User: The target is the anti-sigma factor antagonist from Desulfobacterales.

Target sequence: MELSKKDVDGTVVVSVRGKLDTVAASEFEKYIVEQVDKSENSLIVNMSELIYIASAGLRAVLAATKKLREKQKDILLVGLQKTVKDVFKIAGFLSFCKVFDTEESALEQI

Starting binder: SRRRRRLARRVRQLKAIAGGDLDDLGFLFFSLASALYRSEARRRRYVEALLRELGPDAAREVREAFERWRPWFD

The two are predicted to dock like this:
């Protein structure tokens, strides 16, 4: 699993690639929660190169979502591949998260 | 029945995502119930229906996990 981030006009865009398995999920959670704690804006997570997510990865997304909602902000997910999107759908997570095809479209909602 | 077959399929899908972890399965049961129902009573009825698709020992553990995760969704 690889993580990176960039700032686009005060909004942090986190990119995650590879497999977000149970082992990787704790690193991912710390990474995104740290960005949420430092920022007053919504968080964009680009998942376009993510090919797998375990339930622990879903828990990490929920943790970040709850913290963002305390500030009346949202988590915006970009580029969900079919297999990963199906996991989000099966778990009922599409009702908690805003989903976009591109970073540009997600940035327009901020 | 068609309903029971649908519930069994959903449990099978959620078990696959949980990877054999019963705490995670409880998390997923409540996550899905929360997406489907806004009423706590309806959420509980749905989770109980899912639990019936498990053996009694697994259902007990998953029910305990459900109670730990319930506050995270409200």
């Amino acid at each position: 699993m690889e993580l990176s981030k960039k700032d686009v006009d005060g909004t942090v865009v986190v990119s995650v690639r590879g497999k977000l398995d149970t082992v990787a999920a704790s690193e991912f959670e710390k990474y995104i929660v740290e960005q949420v704690d430092k920022s007053e804006n919504s968080l964009i997570v680009n998942m376009s190169e993510l090919i797998y997510i375990a339930s622990a990865g879903l828990r990490a997304v929920l943790a970040a979502t709850k913290k963002l909602r305390e500030k009346q902000k949202d988590i915006l997910l970009v580029g969900l591949q079919k297999t990963v999107k199906d996991v989000f759908k099966i778990a009922g997570f599409l009702s908690f998260c805003k989903v976009f095809d591109t970073e540009e479209s997600a940035l327009e909602q901020i | 029945s068609r309903r029971r077959r649908r519930l069994a399929r959903r449990v099978r899908q959620l078990k696959a995502i949980a990877g054999g972890d019963l705490d995670d399965l409880g998390f997923l049961f409540f996550s899905l119930a929360s997406a489907l129902y806004r009423s706590e009573a309806r959420r509980r009825r749905y989770v109980e229906a899912l639990l019936r698709e498990l053996g009694p020992d697994a259902a007990r553990e998953v029910r305990e996990a459900f109670e730990r995760w319930r506050p995270w969704f409200d």

Reply: All structures here are computed models, and the binding outcomes are predicted from them, not measured.

User: What happens when the binder takes the swaps I17Q and W72E?

Reply: Predicted binding is much weaker. Binder I17 rests against target S55, V87 and I90, whereas Q17 keeps only V87 and hydrogen-bonds to the target's I53 backbone. E72 trades the tryptophan's packing against target L62 and A63 for a salt bridge with K66. The new polar contacts probably cannot replace the lost nonpolar ones. The parent, meaning the best design so far, remains the starting binder.

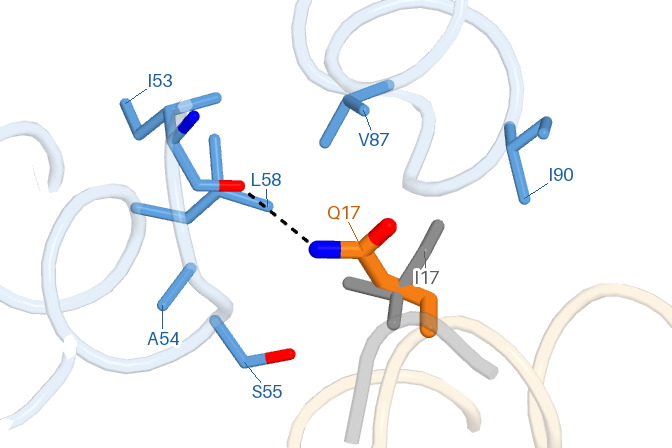
I17Q is shown near target I53, S55, V87 and I90, with the old side chain gray, the new one orange and target residues blue. Dashes in these pictures mark polar contacts in a single prediction; the text goes by what most predictions agree on, which may be fewer bonds.

User: What about L32M with A35H, in the binder's second helix?

Reply: This variant is predicted to bind far more weakly. M32 lies against target A91 and G92 but lacks L32's backbone hydrogen bond to A91. H35 leaves target G92 and only grazes K89 and S95. The binder shifts, and its Q13 and L14 lose target I90, perhaps because histidine needs more room than alanine.

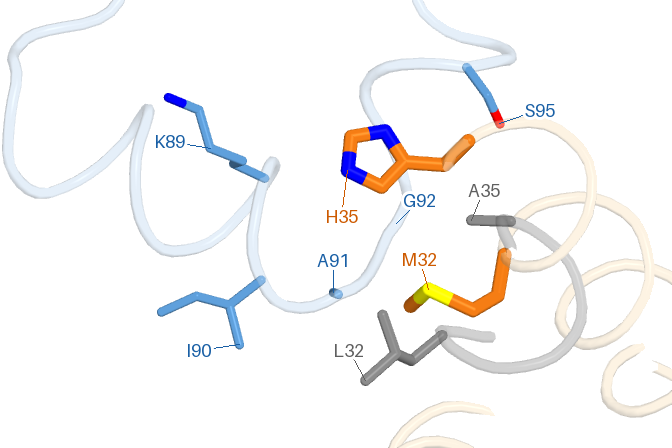
L32M and A35H are shown with target K89, A91, G92 and S95.

User: How do Q13Y and D24G fare?

Reply: They weaken predicted binding greatly. Y13 meets target I90 as the glutamine does, but G24 gives up the aspartate's hydrogen bond to target S55 and salt bridge with R59. Binder D23 picks up R59, apparently without compensating. Glycine may also loosen the second helix.

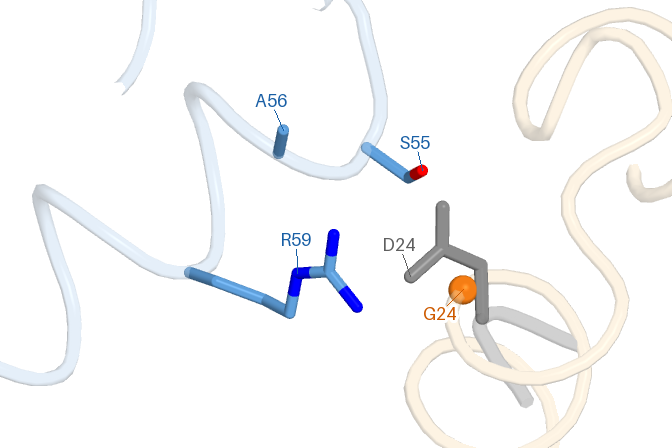
D24G is shown beside target S55, A56 and R59.

User: And A35S with L36R?

Reply: Predicted binding is about the same, so the parent stays. S35 sits against target G92 just as alanine does, suggesting that a similarly small side chain fits there. Neither leucine nor arginine at binder position 36 makes a lasting target contact.

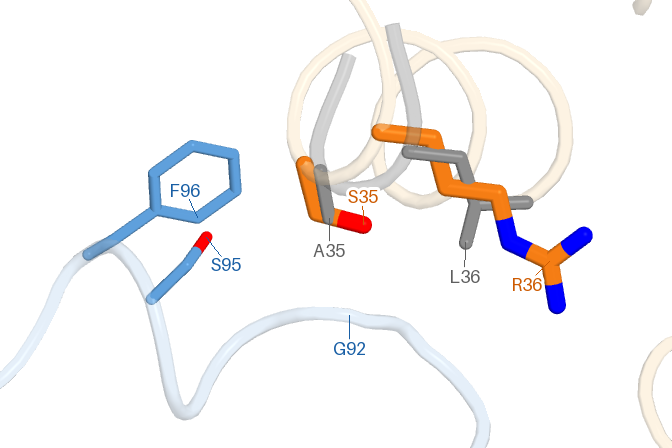
A35S and L36R are shown with target G92, S95 and F96.

User: What do S31W and L32T do?

Reply: Binding is predicted to be far weaker. In the parent, S31 and L32 both hydrogen-bond to the backbone of target A91. The variant cannot be placed reliably, so its contacts are unknown. Tryptophan may be too large for such a close approach, though its effect cannot be separated from that of L32T.

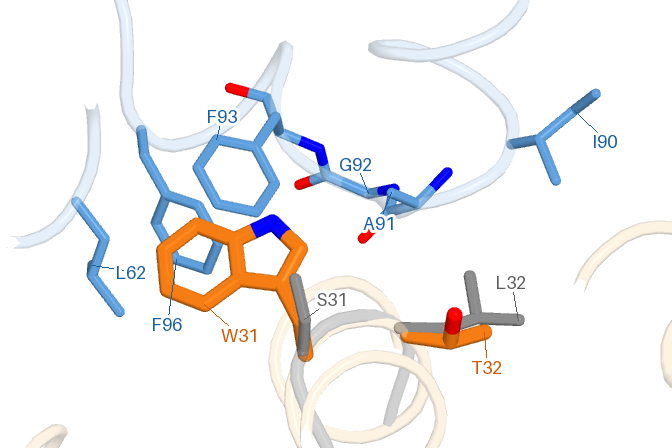
S31W and L32T are laid onto the parent's pose near target A91, G92, F93 and F96.

User: Suppose the swaps are I17T and F27K.

Reply: Predicted binding is weaker. The binder's F27 ring nestles among target L58, R59, L62 and F93, while K27 keeps only R59. T17 touches target S55 and L58, leaving V87 and I90. The binder also moves, and its S31 loses the hydrogen bond to target A91. Both swaps put polar groups on largely hydrophobic surfaces, a likely cause.

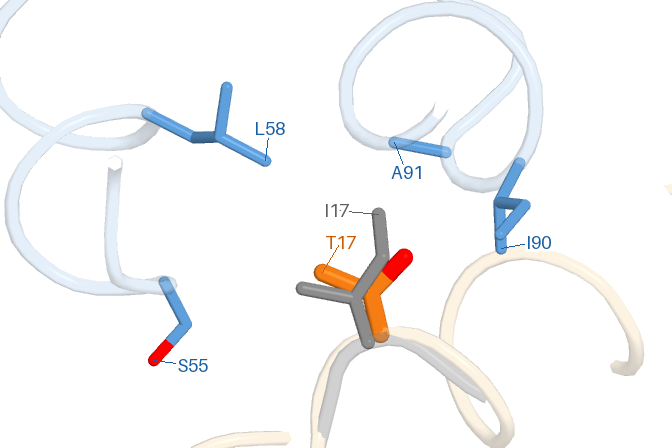
I17T is shown with target S55, L58, I90 and A91, the parent laid onto the new pose.

User: How does A35P with W72Y compare?

Reply: Its modelled binding is much weaker than the parent's. P35 contacts target S95 instead of G92. In the binder's fourth helix, Y72 keeps target L62 and the backbone hydrogen bond to K66, and leans on K66 in place of A63. These changes look modest, so proline straining the second helix may matter more.

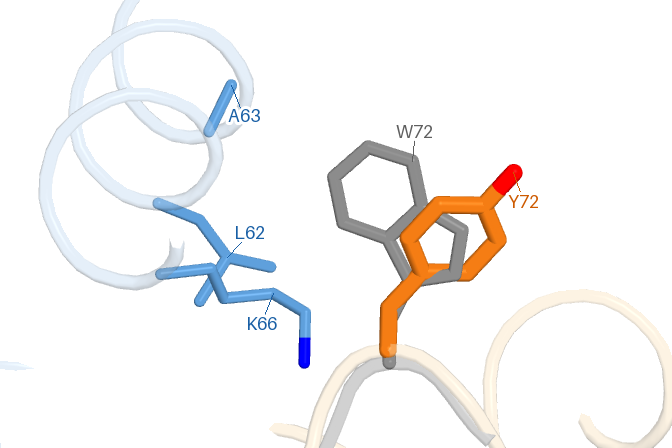
W72Y is shown beside target L62, A63 and K66.

User: What comes of F27D and L32F?

Reply: A large loss in predicted binding. The models settle on no dependable arrangement, so there are no new contacts to read. Aspartate would put a charge where F27 covers target L58, L62 and F93, which is probably costly. F32 adds bulk beside target A91 and could contribute too.

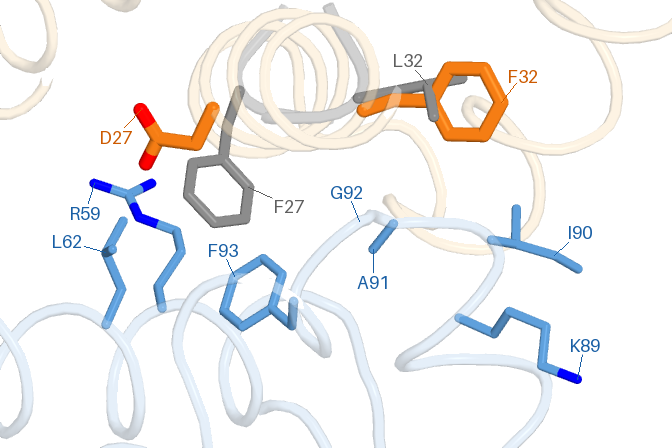
F27D and L32F are shown with target R59, L62, A91 and F93.

User: What about F30Y with S31A?

Reply: Predicted binding is stronger, and this variant becomes the parent. Binder position 30 has no steady target contact with either ring. A31 gives up the serine's hydrogen bond to target A91 and only brushes A91, F93 and F96, while binder L28 now meets target S55 and binder L32 rests on A91. Alanine may suit these nonpolar surroundings and steady the helix, but neither swap is tested alone.

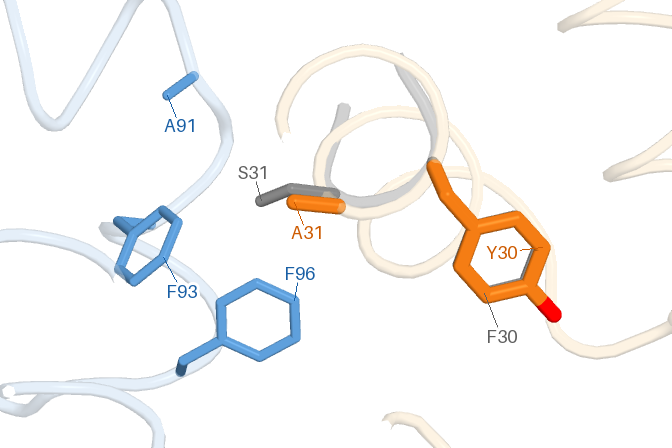
S31A and F30Y are shown with target A91, F93 and F96.

User: On that parent, what do Q13N and A35L do?

Reply: They make predicted binding far weaker. N13 still touches target I90, but L35 lies against target F93 and F96, where alanine meets G92 and F96. The binder shifts, and its F27 loses target L58 and F93. The larger leucine plausibly pushes the second helix out of place.

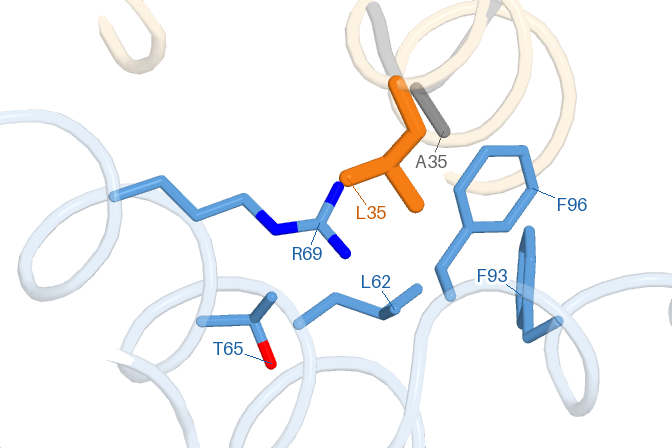
A35L is shown with target L62, F93 and F96, the parent laid onto the new pose.

User: And R3Y together with P71R?

Reply: Predicted binding is much stronger, so both swaps join F30Y and S31A in the parent. Neither position holds a steady target contact before or after. Elsewhere, binder R10 gains a hydrogen bond to the target's I90 backbone, and binder Y30 and A31 settle against target L62 and F93 respectively. Binder W72 loses target L62 and its hydrogen bond to K66. The contacts do not clearly explain so large a gain; replacing proline may improve the fourth helix, but R3Y could also matter.

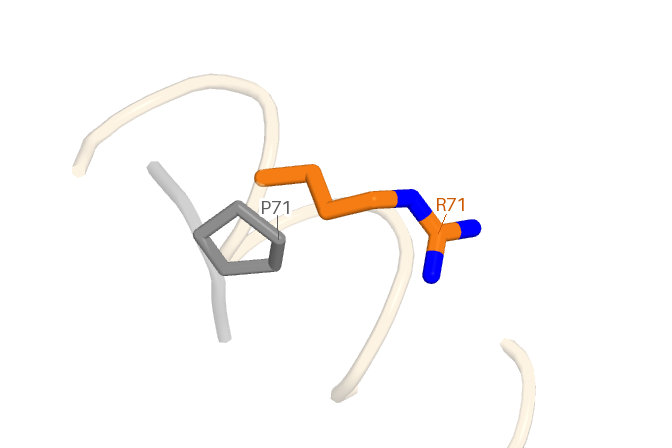
P71R is shown, with no target residue close enough to be drawn.

User: How does the variant with L14M and D24F do?

Reply: It is expected to bind far more weakly, and its position on the target is uncertain. In the parent, L14 touches target I90, while D24 lies against target S55 and pairs with R59. Phenylalanine cannot form that salt bridge. As with D24G, losing the charge is a plausible cause, though another swap is again involved.

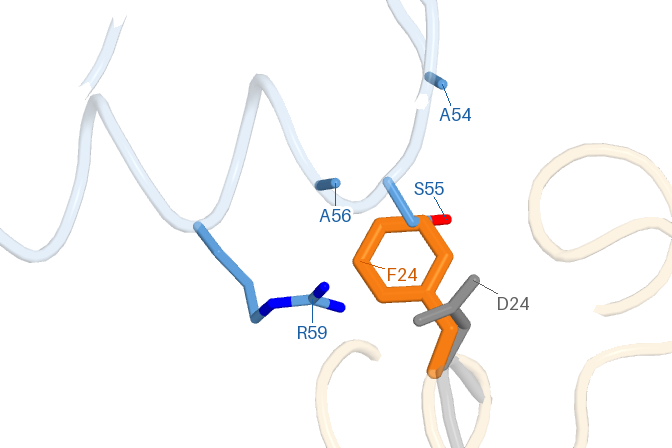
D24F is laid onto the parent's pose near target A54, S55, A56 and R59.

User: What follows from R10Y and A35G?

Reply: Much weaker predicted binding. Y10, in the binder's first helix, loses the arginine's hydrogen bond to the target's I90 backbone and finds no steady replacement. Without alanine's methyl group, G35 hardly reaches target G92 and F96. Position 35 may thus be too small as well as too large, although either swap could account for the drop.

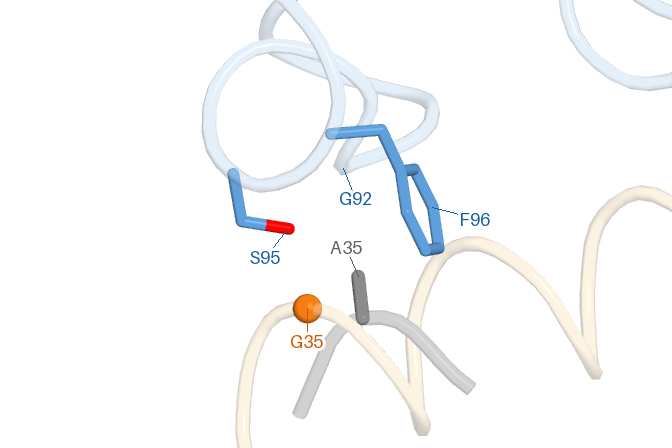
A35G is shown near target G92, S95 and F96.

User: What if the binder carries A18E and F73R?

Reply: Computed binding weakens sharply. Binder F73 covers target L62, A63 and K66, and binder A18 skims target S55, but neither replacement keeps a steady contact. Binder Y30 also loses target L62. Arginine is probably a poor match for a nonpolar patch bordered by the positive K66.

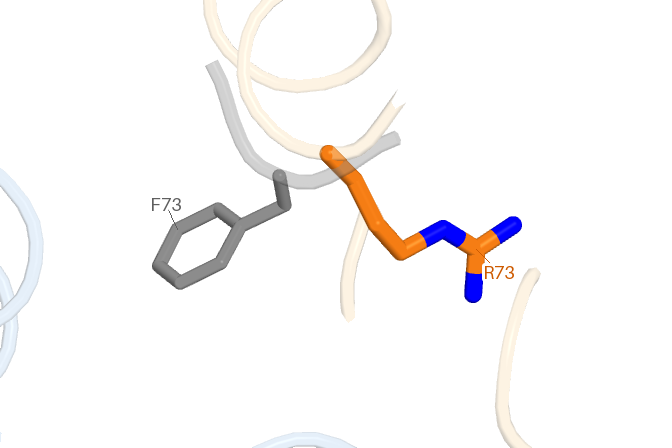
F73R is shown with the parent laid onto the new pose and no target residue close enough to be drawn.

User: How about L28M and D74Q?

Reply: The prediction is far weaker binding. M28, like the leucine, only grazes target S55, L58 and A91, and the binder's terminal residue 74 barely reaches target K66 in either form. Binder Y30 loses target L62, and target A63 passes from binder F73 to W72. Removing a negative charge near K66 might hurt, but these small changes leave the size of the drop unexplained.

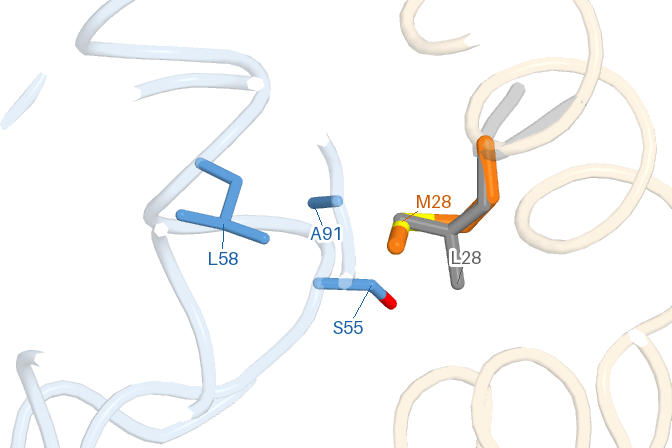
L28M is shown beside target S55, L58 and A91.

User: What is the effect of A18L with F73Y?

Reply: Predicted binding is much weaker. L18 remains at the fringe of target S55, and Y73 keeps target L62 and K66 but cedes A63 to binder W72. Binder G19 even gains backbone hydrogen bonds to target T22 and S55. The tyrosine hydroxyl may sit badly on the nonpolar patch, but the contacts offer no clear explanation.

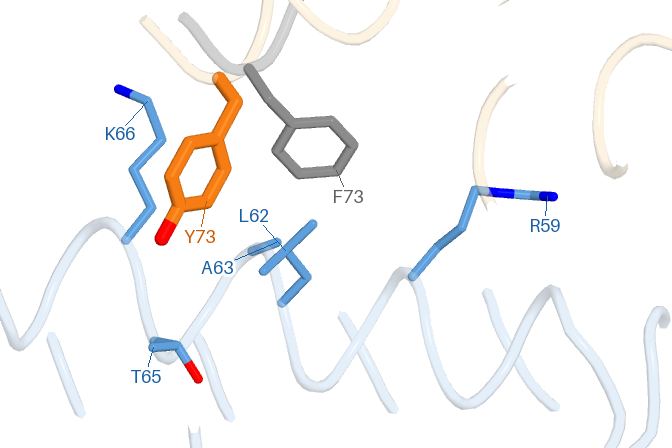
F73Y is shown with target L62, A63 and K66.

User: And F27L with L32K?

Reply: This pair is predicted to bind much more weakly. L27 retains target R59, L62 and F93 but no longer reaches L58. K32 exchanges packing against target A91 for hydrogen bonds to the K89 and I90 backbones, while binder R10 loses its own bond to I90. Binder Y30 and A35 lose target L62 and F96 respectively. Leucine may underfill the ring's space, and lysine may displace R10.

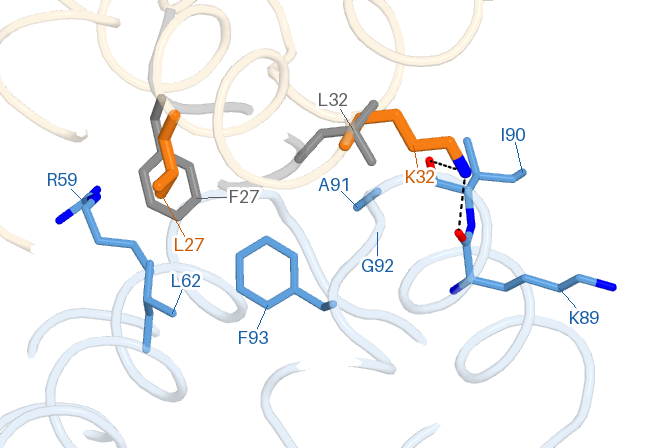
F27L and L32K are shown with target R59, L62, K89, I90 and F93.

User: What happens with A31V and S34Y?

Reply: Binding is weaker in the prediction. V31 keeps target F93 and adds F96, and Y34 rests against F96, which the serine only skims. However, binder R10, Y30 and L32 lose their respective contacts with target I90, L62 and A91. Extra bulk here seems to gain local packing at the expense of the wider fit.

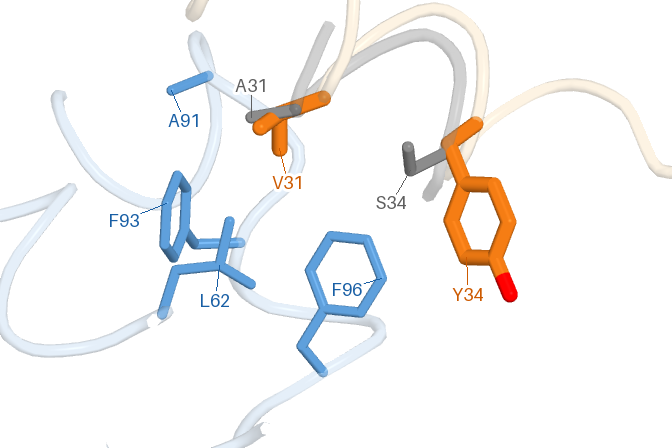
A31V and S34Y are shown with target L62, A91, F93 and F96.

User: Which design is best overall, and what does this target want from a binder?

Reply: The best carries R3Y, F30Y, S31A and P71R. Its predicted binding is far stronger than the starting binder's, and its interface is modelled with confidence.

Final binder: SRYRRRLARRVRQLKAIAGGDLDDLGFLFYALASALYRSEARRRRYVEALLRELGPDAAREVREAFERWRRWFD

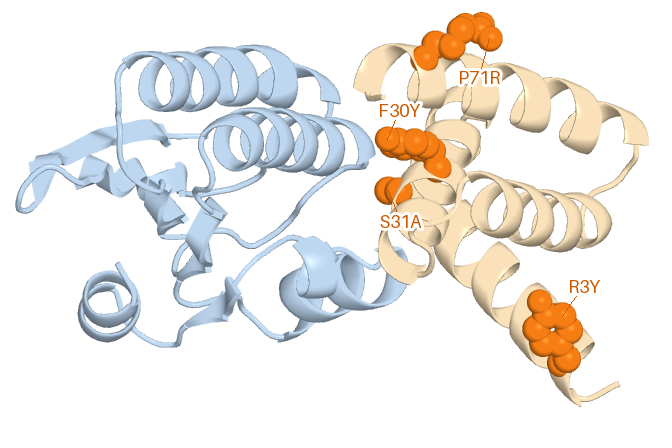
The whole final complex is shown with the target pale blue, the binder pale orange and the R3Y, F30Y, S31A and P71R side chains as orange spheres.

The predictions favor a hydrophobic interface supported by polar contacts, though paired swaps make each position's preference an inference. Binder F27 supplies an aromatic ring against target L58, R59, L62 and F93. Nearby, binder Y30 meets target L62, binder W69 meets R59, and binder F73 covers L62, A63 and K66. Binder Q13 and the nonpolar L14 and I17 gather around target I90. Aspartate at binder position 24 pairs with target R59, and arginine at 10 bonds to the I90 backbone.

Along the target's A91 to F96 stretch, the models prefer alanine at binder position 31, leucine at 32 and a small side chain at 35, either alanine or, on the starting binder, serine. Away from the interface, they favor binder Y3 and R71 together. They disfavor bulk at 31 or 35, glycine or proline at 35, polar residues at 17, loss of the charges at 10 and 24, and replacing the phenylalanines at 27 and 73.